Target, the sulfurtransferase TusA: MHIDKEIDTSGLNCPLPILKAKKALNEMSSGQVLKVTATDPGAWRDFEAFARQTGNDLLMQEKTETAFVFALKRR

Starting binder, a nanobody: EVQLLESGGGEVQPGGSLRLSCAASGFTFSEYHMSWYRQAPGKQREWVSTIDIDGDTFYAESVKGRFTISRDNAKNTLYLQMSSLRAEDTAVYYCARIPSDLDVVSSVDDLVWGQGTLVTVKP

The site spanned a target loop carrying Cys14 and Pro15 and neighbouring helices, where hydrophobic Leu16, Ile18, Leu19 and Phe50 lay beside Lys20, Lys22 and Lys23. The binder's CDR2 faced target Lys22 with Asp52, Asp54 and Asp56, while its CDR3 covered target Leu16, Leu19 and Lys20. Numbering is sequential along each chain, not an antibody scheme.

All structures and outcomes here were computed, not measured.

## Design 1

Leu111 to Phe in the binder was expected to leave affinity about the same, so the starting sequence remained the current lead. The larger CDR3 side chain reached target Leu16, where leucine had made no lasting contact, and binder Asp103 switched its salt bridge from target Lys20 to Lys23. The added contact brought no clear benefit.

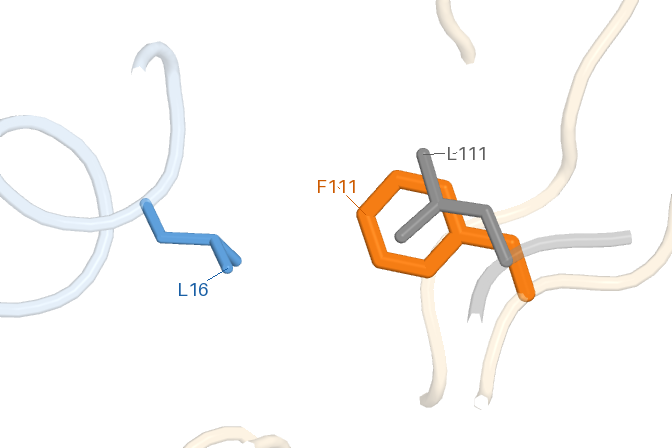
Leu111 to Phe beside target Leu16, with the old side chain gray, the new one orange and target residues blue. Dashes in these pictures mark polar contacts in a single prediction; only those that persist from model to model count as bonds in the text.

## Design 2

All told, the variant with Thr57 to Gln and Asp103 to Leu was predicted to bind more weakly. Binder position 57 lost its backbone hydrogen bond to target Gln53, and uncharged Leu103 could not keep the salt bridge to target Lys20. Either loss could have been responsible.

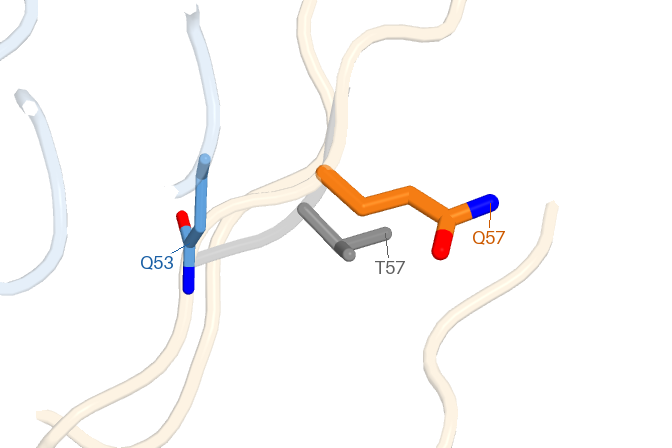
Thr57 to Gln beside target Gln53.

## Design 3

With Asp56 to Tyr and Thr57 to Asn, predicted affinity was higher, and this became the current lead. Binder Tyr56 exchanged a salt bridge to target Lys22 for packing against Lys22, Gln53 and Thr54, while binder Asn57 kept the backbone hydrogen bond. Binder Phe58 also reached target Ala49, although binder Tyr37 and Thr50 lost contact with target Cys14 and Leu19, respectively. With other aspartates already pairing with the lysine, a broad ring plausibly offered more than another charge.

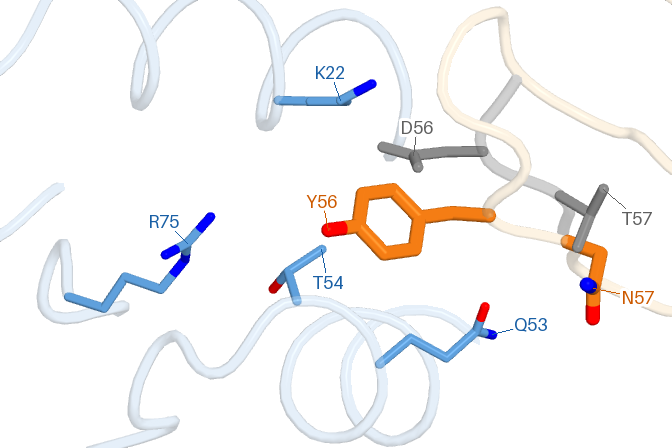
Asp56 to Tyr and Thr57 to Asn near target Lys22, Gln53 and Thr54.

## Design 4

After Tyr56 to Asp and Ser106 to Thr, the modelled binder held the target more loosely than the current lead did. The salt bridge to target Lys22 returned at the expense of the ring's packing, while binder position 106 still only grazed target Leu12. That pointed to the missing tyrosine as the likelier cause.

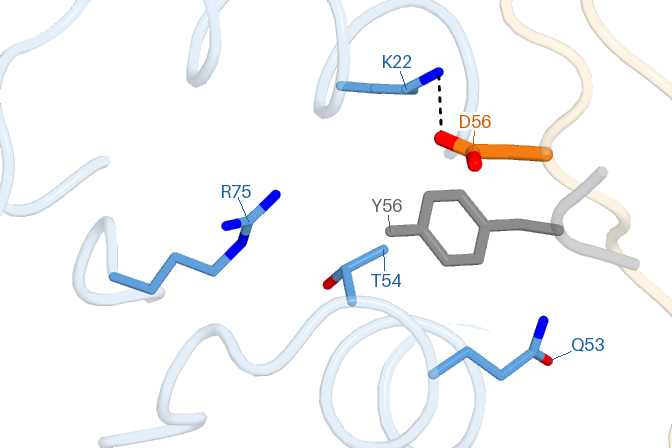
Tyr56 to Asp near target Lys22, Gln53 and Thr54.

## Design 5

Val104 to Asp was expected to leave the complex about as stable, and was not kept. Neither side chain at this CDR3 position engaged the target consistently, which probably explained why a new charge was tolerated.

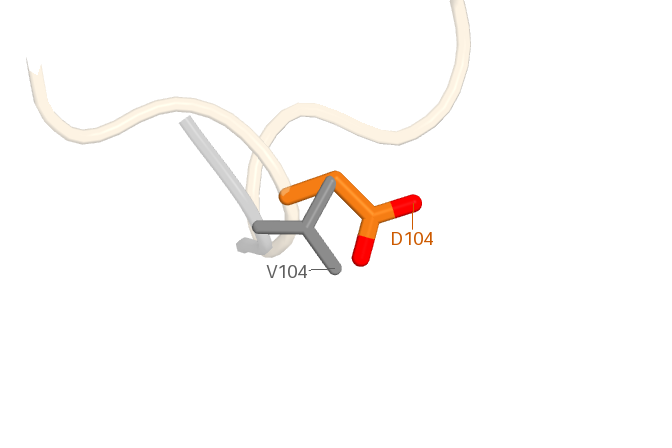
Val104 to Asp, with no target residue near enough to draw.

## Design 6

Against the current lead, Ile98 to Thr with Leu102 to Tyr gave far weaker predicted binding. Both original CDR3 residues had rested on target Leu19. The smaller, polar threonine hardly reached it, and the tyrosine kept only the contacts with target Lys20. Uncovering the target's leucine was a likely cost.

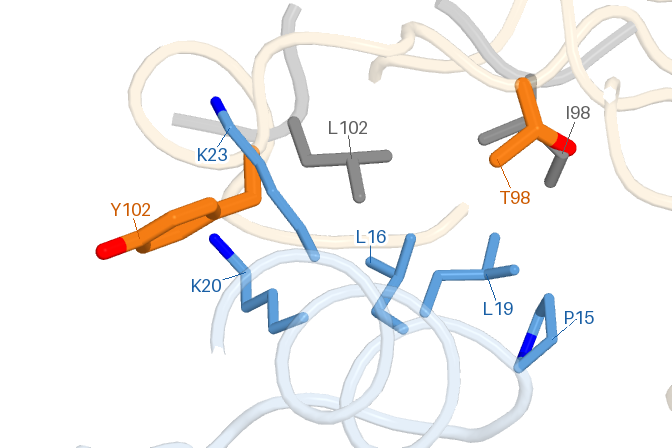
Ile98 to Thr and Leu102 to Tyr around target Leu16, Leu19 and Lys20.

## Design 7

Ser35 to Ile, Asp54 to Tyr, Tyr56 to Thr and Asp103 to Tyr were together expected to lower affinity sharply. Removing the aspartates broke their salt bridges to target Lys20, Lys22 and Lys23, and binder Thr56 offered a hydrogen bond to target Lys22 in place of broad packing. The pose shifted, and binder Ile35 settling against target Pro15 evidently did not compensate.

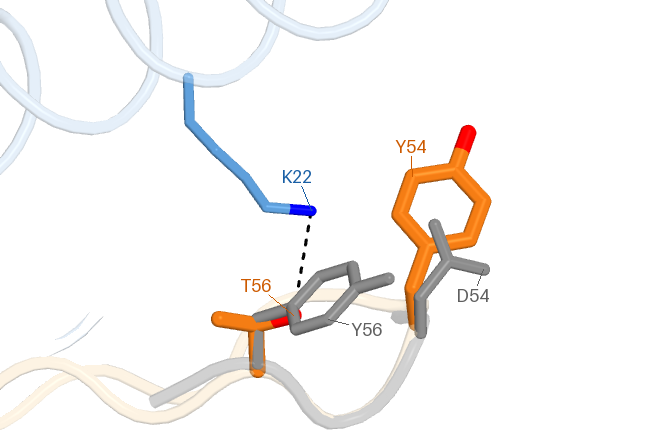
Tyr56 to Thr and Asp54 to Tyr near target Lys22, with the old binder overlaid on the new pose.

## Design 8

The variant with His33 to Met, Ser35 to Tyr, Val105 to Leu and Ser106 to Trp was predicted to bind far more weakly. It docked differently: binder position 33 moved from target Leu19 to Gly42, and position 105 from target Leu16 to Pro15, Ile18 and Lys22. The new tyrosine met target Cys14, and the tryptophan target Lys22. The added bulk may not have fitted the original arrangement.

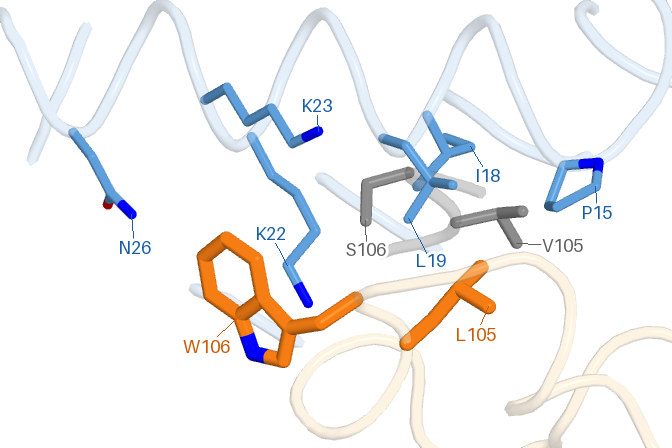
Val105 to Leu and Ser106 to Trp near target Pro15, Ile18 and Lys22, with the old binder overlaid on the new pose.

## Design 9

For Asn57 to Ala, computed affinity was lower than the current lead's. The backbone hydrogen bond to target Gln53 survived, but neighbouring binder Phe58 lost its contact with target Ala49. The side chain at 57 may therefore have helped position CDR2.

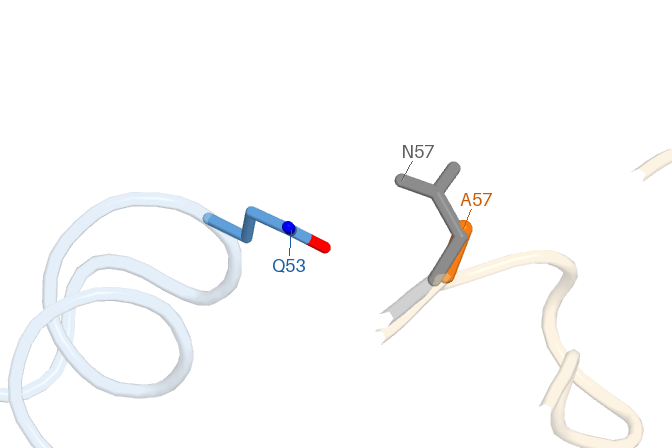
Asn57 to Ala beside target Gln53.

## Design 10

After His33 to Thr, the binder was predicted to hold on about as tightly as the current lead, which stayed in place. Both side chains leaned on target Leu19, suggesting that this CDR1 contact did not require a ring.

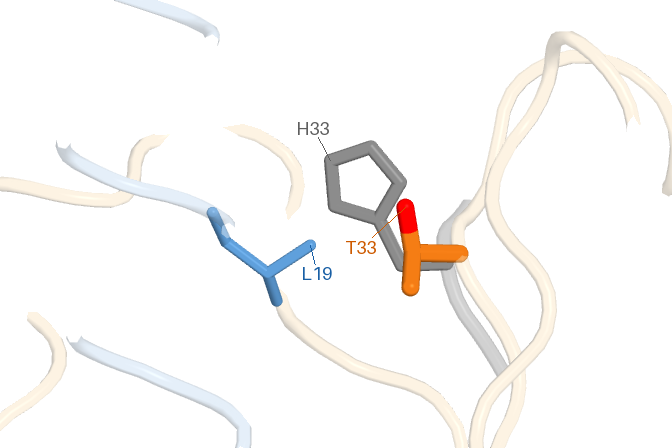
His33 to Thr beside target Leu19.

## Design 11

Ile53 to Thr, Asn57 to Thr, Ser106 to Thr and Leu111 to Phe were expected to strengthen the complex, and all were carried forward in the current lead. Binder Phe111 lay against target Leu16, binder Thr57 kept the backbone bond to target Gln53, and the other new threonines made only glancing contacts. Binder Val105 gained a backbone hydrogen bond to target Lys20 as binder Leu102 stopped packing against that lysine. No single substitution could be credited, particularly as Phe111 alone had earlier made little difference.

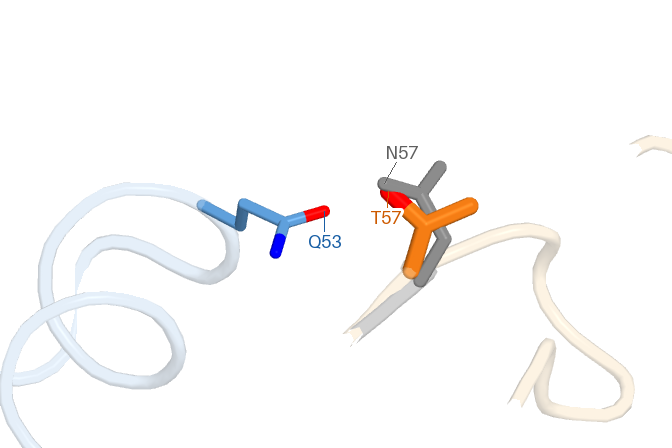
Asn57 to Thr beside target Gln53.

## Design 12

Compared with the current lead, Thr53 to Gln, Asp54 to Gln, Thr57 to Asn and Val105 to Tyr gave weaker predicted binding. Binder position 54 traded its salt bridge with target Lys22 for a hydrogen bond, and position 57 lost its bond to target Gln53. Binder positions 53 and 105 made no stable contact, the latter releasing target Leu16 and Lys20. New contacts from binder Thr50 and Tyr56 apparently fell short of offsetting this.

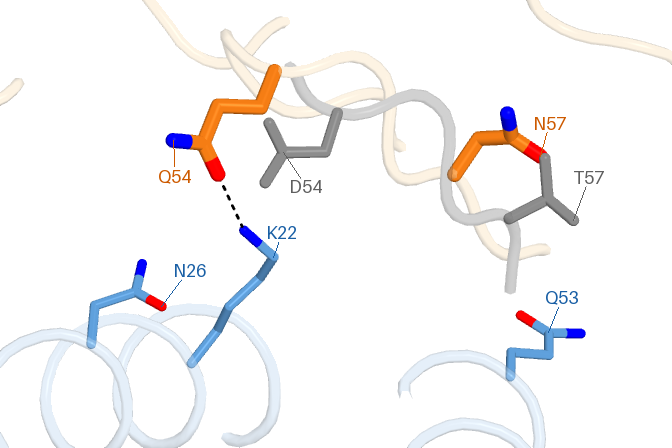
Asp54 to Gln and Thr57 to Asn near target Lys22, Asn26 and Gln53.

## Design 13

Ser35 to Gly, Asp52 to Asn, Tyr56 to Asp and Asp103 to Ser were expected to reduce affinity greatly. The binder could not be placed reliably, so its new contacts were unknown. It had given up the ring at 56 and charged partners for target Lys22 and Lys23, perhaps too many anchors at once.

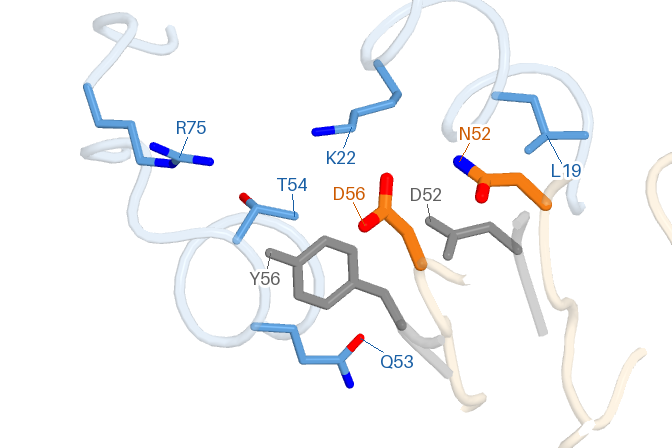
Tyr56 to Asp and Asp52 to Asn near target Leu19, Lys22, Gln53 and Thr54.

## Design 14

The Asp52 to Ile variant was predicted to bind more weakly. Isoleucine still pressed against target Lys22 but could not form the salt bridge. Because this substitution came alone, it was good evidence that charge pairing mattered here beyond filling the space.

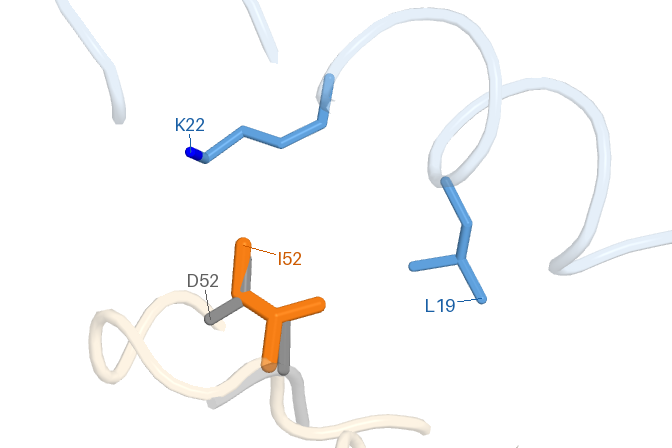
Asp52 to Ile beside target Leu19 and Lys22.

## Design 15

With Ser35 to Ile, Tyr56 to Phe, Phe58 to Leu and Val105 to Ile, modelled affinity fell far below the current lead's. Binder Ile35 met target Pro15, and binder Phe56 extended to target Ile18 and Phe50. However, binder Leu58 exchanged target Ala49 and Phe50 for Asp46, binder Ile105 lacked the backbone bond to target Lys20, and binder Ile98 left target Leu19. Even mostly conservative substitutions seemed able to spoil the fit when combined.

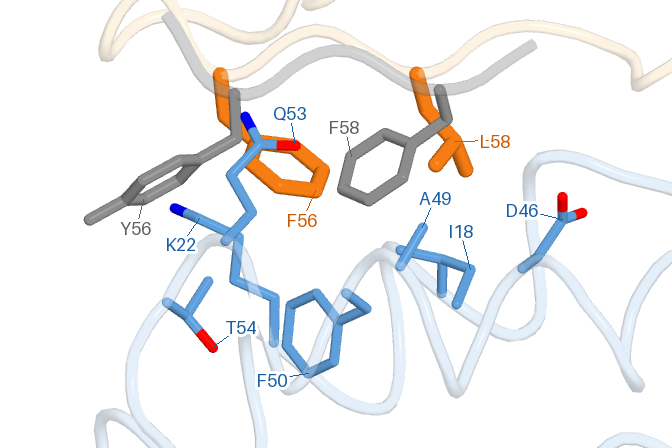
Tyr56 to Phe and Phe58 to Leu near target Ile18, Asp46, Ala49 and Phe50.

## Design 16

After Tyr56 to Asp and Val105 to Ser, the binder was predicted to hold on much more loosely than the current lead. Aspartate again replaced broad packing with a salt bridge to target Lys22, and the small, polar serine let go of target Leu16 and Lys20. The losses in CDR2 and CDR3 probably added together.

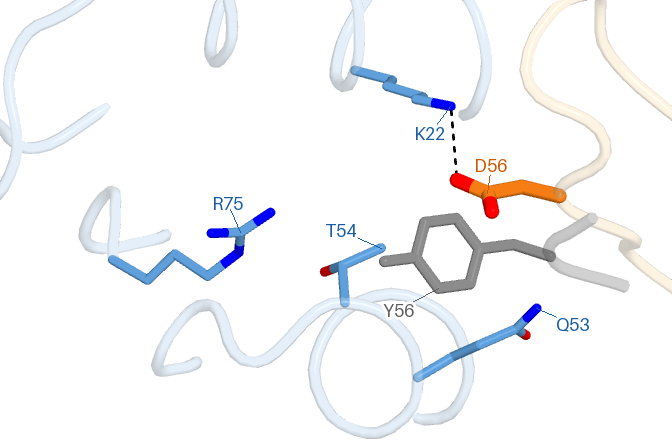
Tyr56 to Asp near target Lys22, Gln53 and Thr54.

## Design 17

Val108 to Pro was expected to strengthen the complex, and this design became the current lead. Neither residue made a persistent target contact, so contacts did not explain the gain. Proline restricts the backbone and may have steadied CDR3.

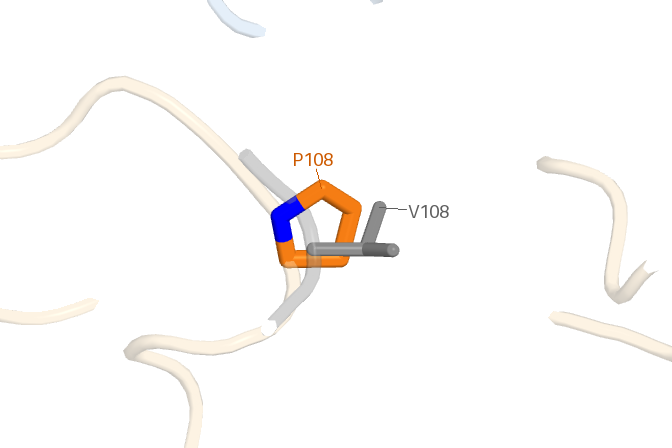
Val108 to Pro, with no target residue near enough to draw.

## The final lead and what the predictions favored

Design 17 was the best overall, with far better predicted binding than the start. It carried Ile53 to Thr, Asp56 to Tyr, Ser106 to Thr, Val108 to Pro and Leu111 to Phe.

Final binder: EVQLLESGGGEVQPGGSLRLSCAASGFTFSEYHMSWYRQAPGKQREWVSTIDTDGYTFYAESVKGRFTISRDNAKNTLYLQMSSLRAEDTAVYYCARIPSDLDVVTSPDDFVWGQGTLVTVKP

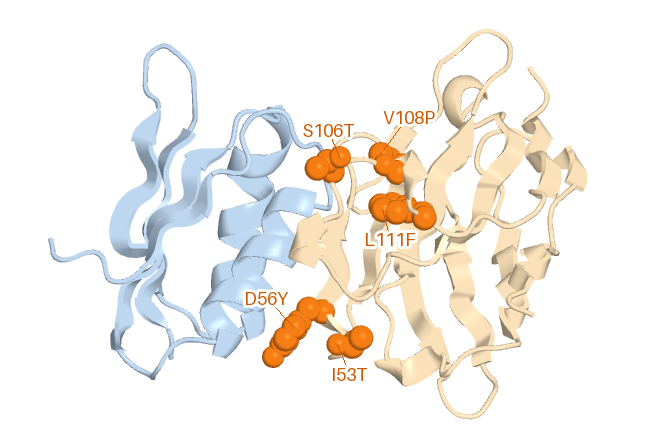
The final complex, with the target pale blue, the binder pale orange and side chains that differ from the start as orange spheres.

In the binder's CDR2, the predictions favored acidic Asp52 and Asp54 facing target Lys22, with the clearest evidence for Asp52. Beside them they favored aromatic rings, Tyr56 over target Gln53 and Thr54, and binder Phe58 over target Ile18, Ala49 and Phe50, with a small polar threonine or asparagine between. Binder Trp47 and Thr50 covered the target's loop but were never varied.

In CDR3, they favored aliphatic Ile98 and Leu102 on target Leu19, and binder Val105 on target Leu16, accompanied by binder Phe111. They also favored an acid at binder position 103 near target Lys20 and Lys23, and proline at binder position 108.

Although much of the evidence came from combined substitutions, the predictions argued against removing those acids, replacing the rings at 56 and 58, making the hydrophobic CDR3 contacts polar, or adding bulk at binder positions 35 and 105.